# Reshaping a nanobody against a DUF2513 protein

The target is a DUF2513 domain-containing protein from a Gemmatimonadales bacterium, possibly just one domain of it. The binder is a 120-residue nanobody, numbered sequentially rather than by an antibody scheme. Every structure and binding effect here is a model's prediction, with no experiment behind it.

Target sequence: MKRDSILLARILKTIEAAPYDFSDTPLDLDLEGYSEDAIAYHVLLLHEAGMITASTHGISDDGRIRPRPIRLTWKGHEYLERTANGMSEEA

Starting nanobody: QVQLQESGGGLVQPGGSLRLSCAASGSTSRIYATGWYRQAPGKQREQVATIFKGGFTLYADSVKGRFTISRDNAKNTVYLQMNSLKPEDTAVYYCNAAFFIGSRRESQSWGQGTQVTVSS

In silico complex, binder last:
């Protein structure tokens, strides 16, 4: 499965937009245009890169382990701030 | 509870321009992102452009530099300015609004779609 930079950015921005509730309850993402497997794979990549915390334990309802995002890390916030500035300021 | 009404589609020649509008009504305060998707016959629906609360924008690579998404908060309306249109931009364009149910469930509402046809 190829890495999709648009999906990565969409996941990060969705986590940033989520209300903070002081729990480690994972987000329940439903991103149109992307399969559950594509979303899970990109959540895994963001977690490996240290940009998010995620639930990588437990078994989903279908018996598969699918990581689910919880929140942005400091690194995840810095990444979003850097990409927003770099992409917006270059004309 | 969120209703989206699209307008501005039509027939245009290659190289032409169109502006799509998406007016949101109902429970709009929880919307964190509004965007445009498109579906050509026999293809899957694809993301075109999204604008987030706060102004961050995302574009598909195929439209970057030609399309611009913008928002008028006073009118609860999101626009897609489409310039340098190509035949491959021909599709039904759908407005999408994303919001949270509670704190941890993402959900979406869709418009009815507007046809854009780029043809000689």
């Amino acid at each position: 499965m190829k890495r999709d930079s648009i999906l990565l950015a969409r996941i990060l921005k969705t986590i940033e937009a989520a209300p903070y509730d002081f729990s480690d309850t994972p987000l329940d993402l439903d991103l149109e245009g992307y399969s559950e497997d594509a979303i899970a794979y990109h959540v895994l990549l963001l977690h490996e890169a240290g940009m998010i915390t995620a639930s990588t334990h437990g078994i989903s309802d279908d018996g598969r382990i699918r990581p689910r995002p919880i929140r942005l890390t400091w690194k995840g916030h810095e990444y979003l701030e850097r990409t927003a500035n770099g992409m917006s300021e270059e004309a | 509870q969120v209703q989206l009404q699209e307008s501005g589609g039509g027939l245009v020649q290659p190289g032409g321009s169109l502006r799509l509008s998406c007016a949101a009504s109902g429970s709009t305060s929880r919307i964190y992102a509004t965007g445009w998707y498109r579906q050509a016959p026999g293809k899957q629906r694809e993301q075109v452009a999204t604008i987030f609360k706060g102004g961050f924008t995302l574009y598909a690579d195929s439209v970057k530099g030609r399309f611009t998404i913008s928002r008028d908060n006073a009118k609860n309306t999101v626009y897609l300015q489409m310039n340098s249109l190509k035949p491959e931009d021909t599709a039904v364009y759908y407005c999408n609004a994303a919001f949270f149910i509670g704190s941890r469930r993402e959900s979406q509402s869709w418009g009815q779609g507007t046809q854009v046809t780029v043809s000689s």

The site combines a target helix carrying A9, R10, K13, T14 and A17 with the following loop, which includes P19, D21, L27, D30 and E32. The nanobody starts with CDR1 and CDR2 against the helix and CDR3 along the loop. Each candidate is compared with the baseline, the best design so far.

## 1. Y32F

Y32F in CDR1 ranks better and becomes the baseline. Both rings rest on target T14 and A17, so this small, largely nonpolar patch may prefer a ring with no hydroxyl to bury. Elsewhere, binder R104 gains a salt bridge to target D21.

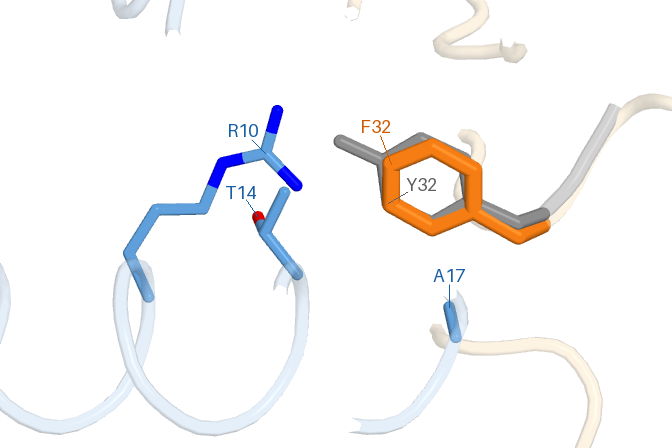
Y32F beside target R10, T14 and A17, with the old side chain gray, the new one orange and target residues blue. Dashes in these pictures mark polar contacts in a single prediction; the text goes by what most predictions agree on, which may be fewer bonds.

## 2. F56V+L58F+S103D

With F56V+L58F+S103D, predicted affinity falls sharply, and no reliable pose emerges. In the baseline, F56 covers target K13, L58 covers A9 and R10, and S103 hydrogen-bonds to D21. A smaller cover or an acid facing an acid could hurt, but the causes cannot be separated.

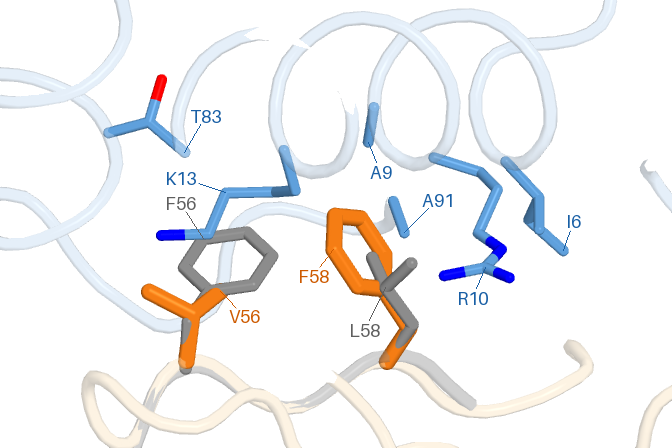
L58F and F56V, laid onto the baseline pose, near target A9, R10 and K13.

## 3. R104D

R104D in CDR3 is a far poorer predicted binder, and its placement is uncertain. The arginine pairs with target D21, hydrogen-bonds to the backbone of T25 and I70, and lies against T25 and L27. Aspartate is short and negative, probably a poor match for a spot lined with oxygens.

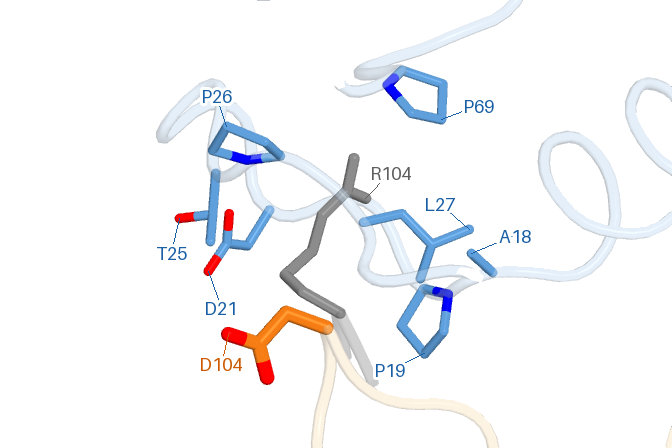
R104D near target D21, T25 and L27.

## 4. R104L

R104L ranks worse, though less severely than aspartate. Leucine keeps contact with target T25 and the main-chain bond to D28, but loses the salt bridge, the side-chain hydrogen bonds and L27. Nonpolar bulk apparently cannot replace arginine's long reach and polar tip.

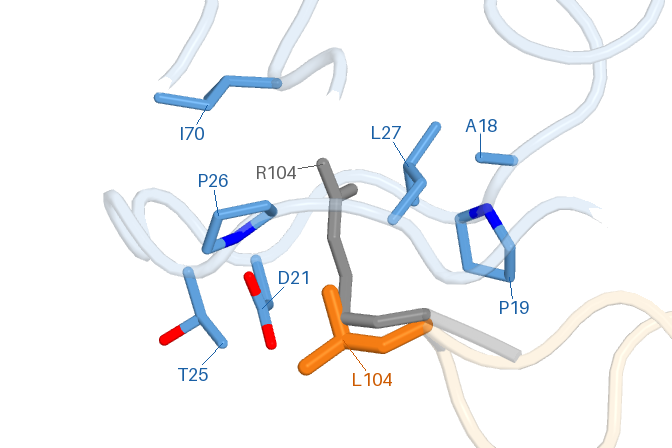
R104L near target D21, T25, L27 and I70.

## 5. L58F

On its own, L58F in CDR2 is predicted to weaken binding. The ring meets target A9 and R10 just as leucine does, but binder R104 loses its salt bridge to target D21. The extra bulk may nudge the whole pose.

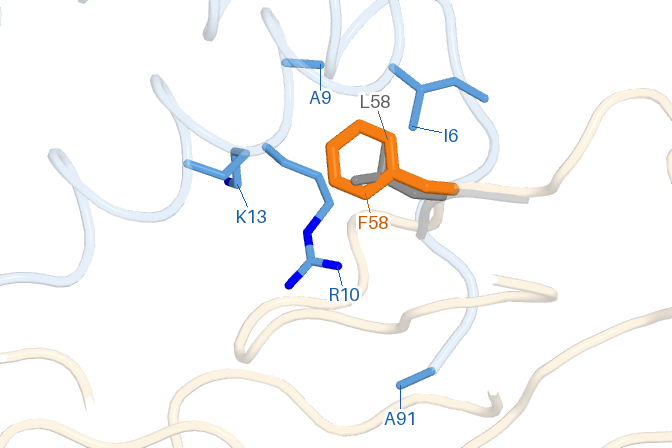
L58F beside target A9 and R10.

## 6. E106Y

Predicted affinity rises with E106Y, which joins the baseline. Tyrosine keeps the contacts with target T14 and D30, including the hydrogen bond to D30's backbone, and adds L29. Swapping an acid for a ring beside this acidic loop plausibly outweighs the loss of both a main-chain bond to target D28 and binder R104's salt bridge.

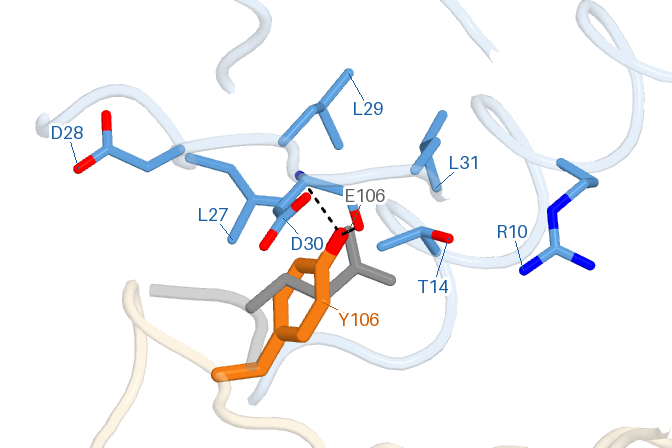
E106Y among target T14, L29 and D30.

## 7. S103K

S103K in CDR3 leaves the ranking about level, so serine stays. Lysine still lies against target P19 and D21, but drops the hydrogen bond to D21 and forms no salt bridge in its place. A nearby opposite charge does not guarantee a gain.

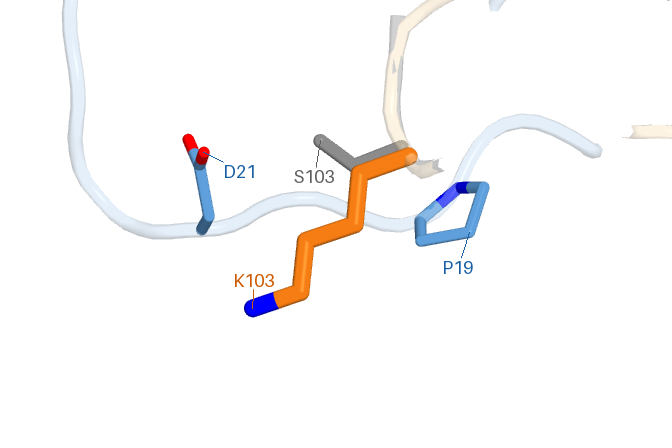
S103K beside target P19 and D21.

## 8. F52Y+S103P+Y106A

F52Y+S103P+Y106A ranks far worse. Y52 still meets target K13, but proline loses the bond to D21 and only grazes A18 and P19, while alanine gives up T14 and L29. The thinner CDR3 contact is a likely cause, though no single substitution can be blamed.

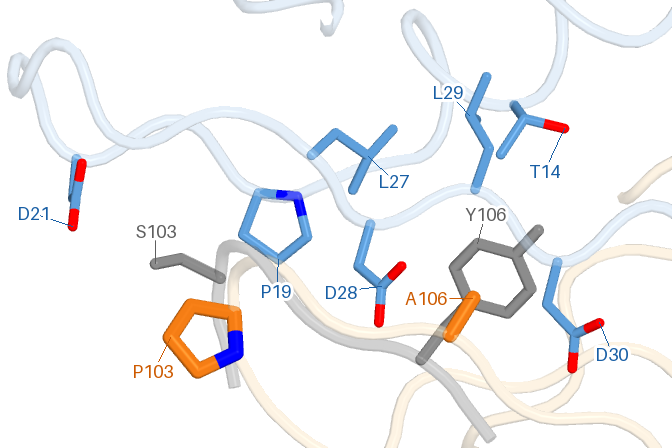
Y106A and S103P near target T14, P19, D21, L29 and D30.

## 9. T50L

T50L in CDR2 makes no real difference to predicted affinity and is not kept. Threonine's hydrogen bond to target R10 gives way to nonpolar contact, while framework Q47 picks up a bond to that arginine. The exchange seems to be an even one.

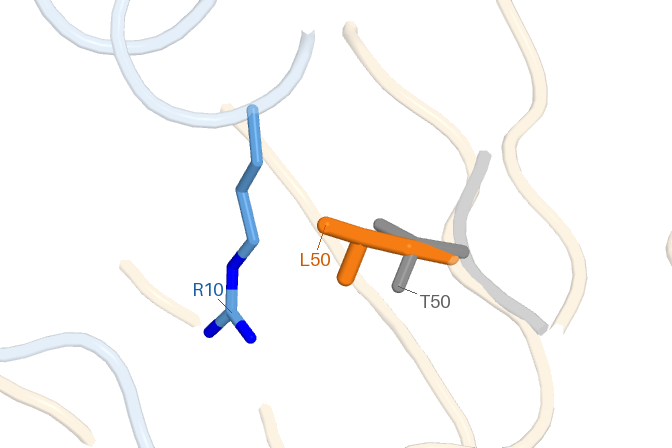
T50L beside target R10.

## 10. T50L+A98N+Q108E

Together, T50L+A98N+Q108E are predicted to strengthen binding, and all three enter the baseline. They converge on target R10: L50 leans against it, N98 adds a hydrogen bond where alanine had no lasting contact, and E108 forms a salt bridge. Position 108 also trades its bonds to target D30 for one to the backbone of E32, despite the like charge nearby. Enclosing R10 probably explains the gain, but the credit is shared.

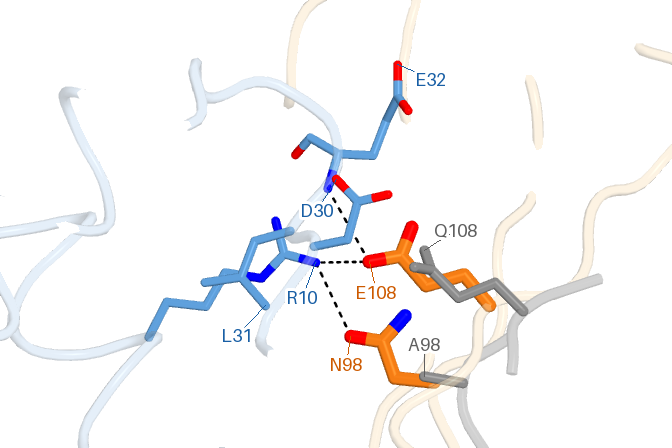
Q108E and A98N near target R10, D30 and E32.

## 11. L50W

L50W is a poorer predicted binder. Tryptophan still touches target R10, but binder N98 and Y106 both lose their hydrogen bonds to it. The large ring may crowd the arginine's other partners.

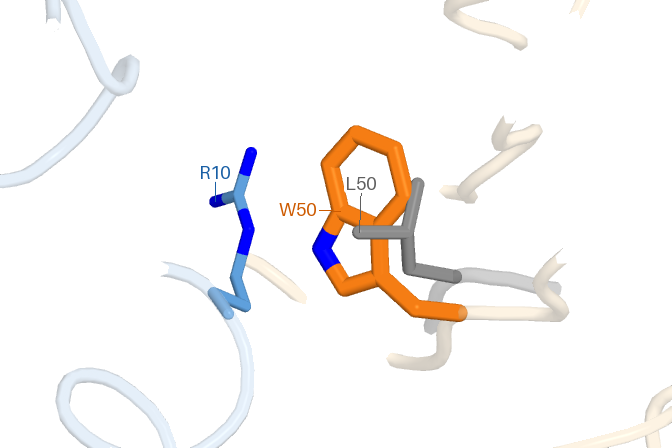
L50W beside target R10.

## 12. F52D

F52D in CDR2 sends predicted affinity steeply down. Aspartate makes a salt bridge with target K13, yet gives up the ring's contact with both R10 and K13. These basic residues have long hydrocarbon stems, and covering them appears to matter more here than pairing a charge.

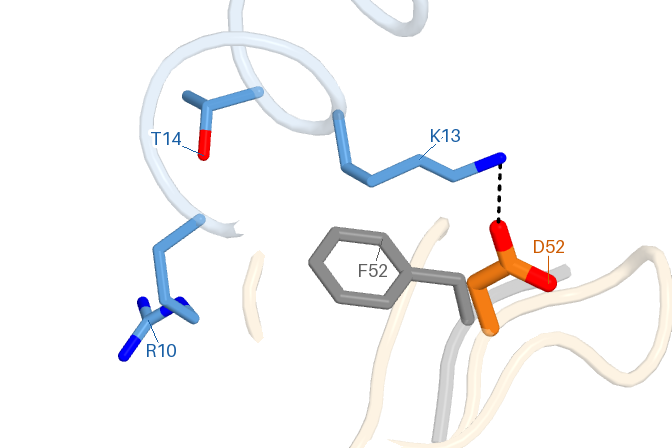
F52D near target R10, K13 and T14.

## 13. F52K+G102R+S103Y

F52K+G102R+S103Y ranks much worse and yields no dependable pose. Lysine replaces the ring beside positively charged target R10 and K13, while large side chains replace a glycine skimming P19 and the serine bonded to D21. Repulsion and crowding are both possible.

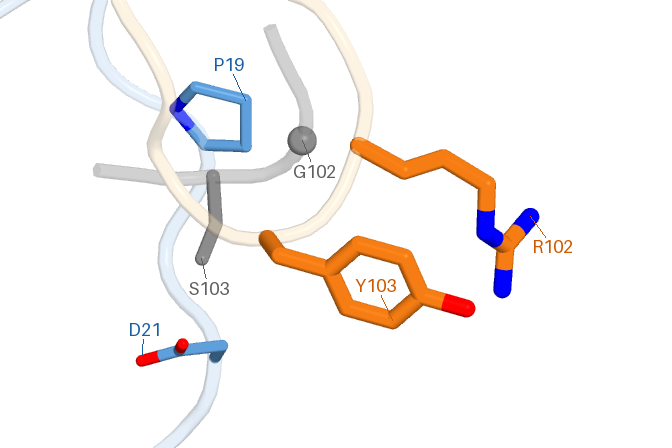
S103Y and G102R, laid onto the baseline pose, near target P19 and D21.

## 14. L50T

Restoring threonine with L50T is predicted to weaken binding. T50 hydrogen-bonds to target R10 again, but binder N98 loses its own bond there, and framework Y37 lets go of the target E32 backbone. Leucine, neutral when tried alone, seems to pay off once N98 and E108 are present.

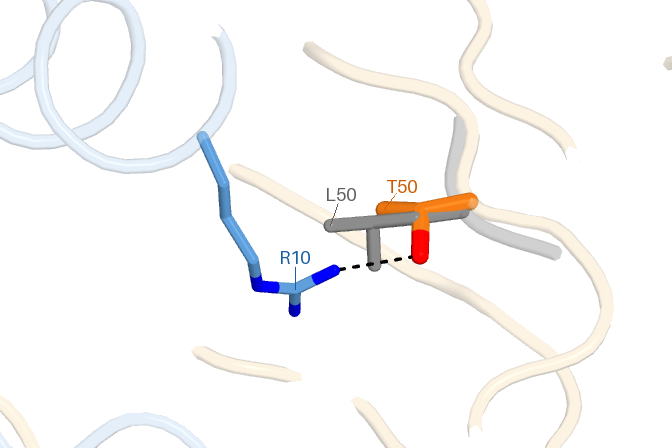
L50T beside target R10.

## 15. F52H+G54W+G55T

Predicted affinity drops a long way with F52H+G54W+G55T. Histidine contacts target K13 and bonds to its backbone, but no longer covers R10. Positions 54 and 55 have no lasting target contact before or after, although losing two glycines could strain the CDR2 turn.

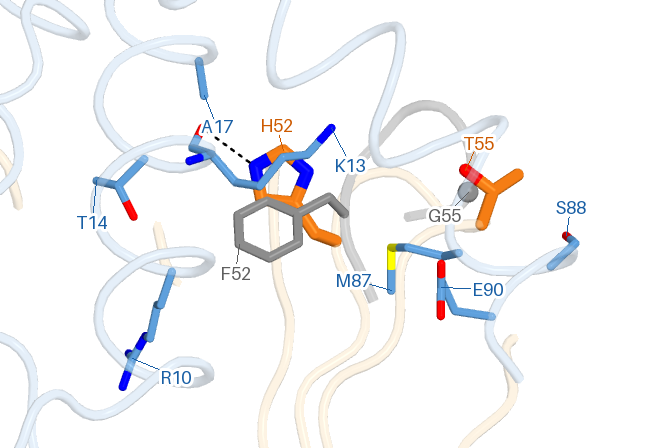
F52H and G55T near target R10, K13, T14 and A17.

## 16. N98S

N98S in CDR3 ranks about the same, and asparagine stays. Serine loses the hydrogen bond to target R10 and makes no persistent contact of its own. That bond therefore looks dispensable in this baseline.

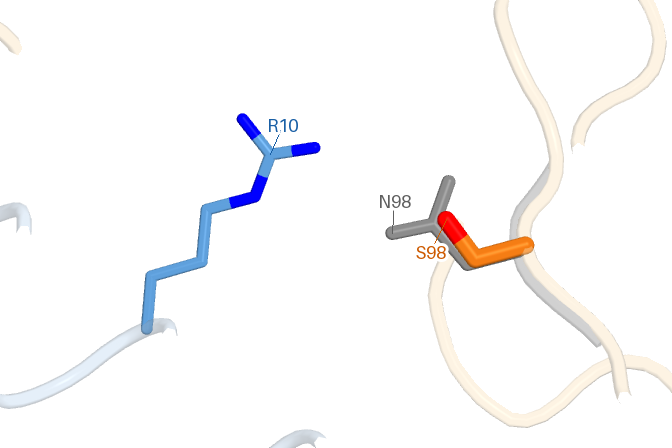
N98S near target R10.

## 17. L50M+T57G+F100I

L50M+T57G+F100I is a much poorer predicted binder. Methionine still meets target R10, and position 57 stays off the interface. Isoleucine keeps A17 and A18 but misses P19 and L27, and binder F56 loses target A9 and K13. The missing ring is a reasonable suspect, but it is never tested alone.

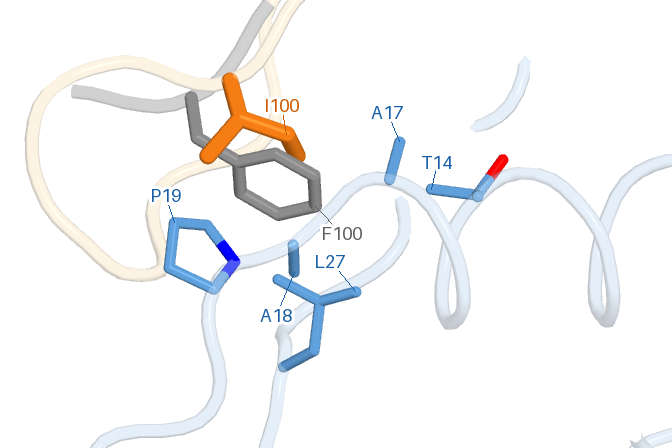
F100I near target A17, A18, P19 and L27.

## 18. F32Y

Putting the hydroxyl back with F32Y ranks worse. The ring still sits on target T14 and A17, and only binder S103's contact with target P19 is lost. The contacts explain little, but phenylalanine is now preferred in two different backgrounds.

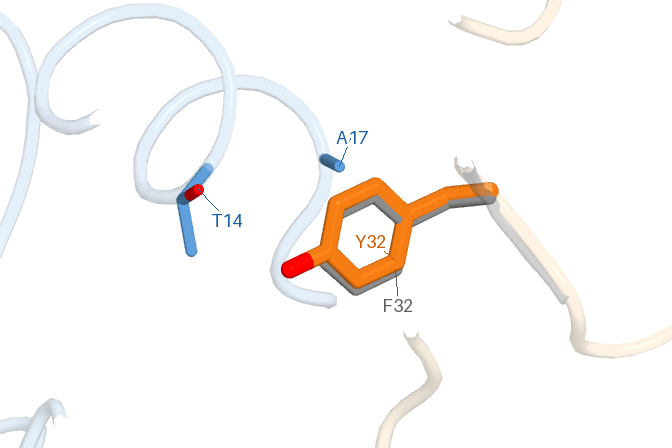
F32Y beside target T14 and A17.

## The resulting design

The best design is candidate 10, carrying Y32F+T50L+A98N+E106Y+Q108E. It ranks far better than the start, and its interface is predicted with confidence.

Final nanobody: QVQLQESGGGLVQPGGSLRLSCAASGSTSRIFATGWYRQAPGKQREQVALIFKGGFTLYADSVKGRFTISRDNAKNTVYLQMNSLKPEDTAVYYCNANFFIGSRRYSESWGQGTQVTVSS

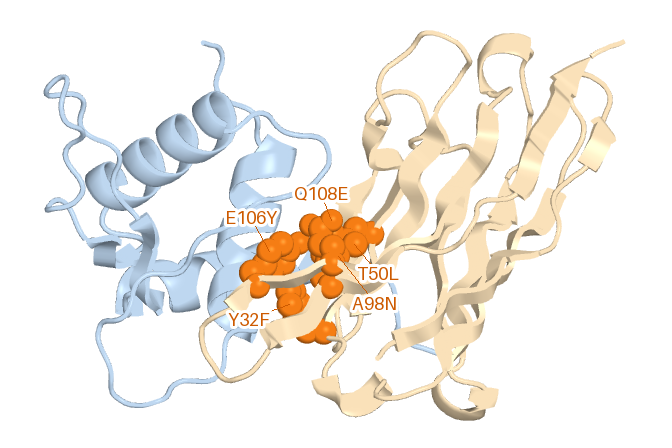
The final complex, with the target pale blue, the binder pale orange and the side chains that differ from the start as orange spheres.

## What this target wants

Along the target helix, the predictions favor nonpolar cover: binder F32 on T14 and A17, F52 on R10 and K13, and leucines at 50 and 58. Target R10 is the hub, also receiving bonds from binder Y37, Q47, N98, Y106 and E108. Position 98 tolerates serine, and the acid at 108 is supported only as part of a combination.

Along the target loop, they favor arginine at binder position 104, reaching the backbone of T25 and I70, and tyrosine at 106, lying against L29 and D30. Position 103 accepts serine or lysine. Binder F56 and F100 look worth keeping, although each is replaced only alongside other substitutions.

The predictions disfavor aspartate at 52 or 104, leucine at 104, larger rings at 50 or 58, and a hydroxyl on the ring at 32. A new salt bridge or hydrogen bond is no sure gain when it costs nonpolar contact or disturbs the partners around target R10.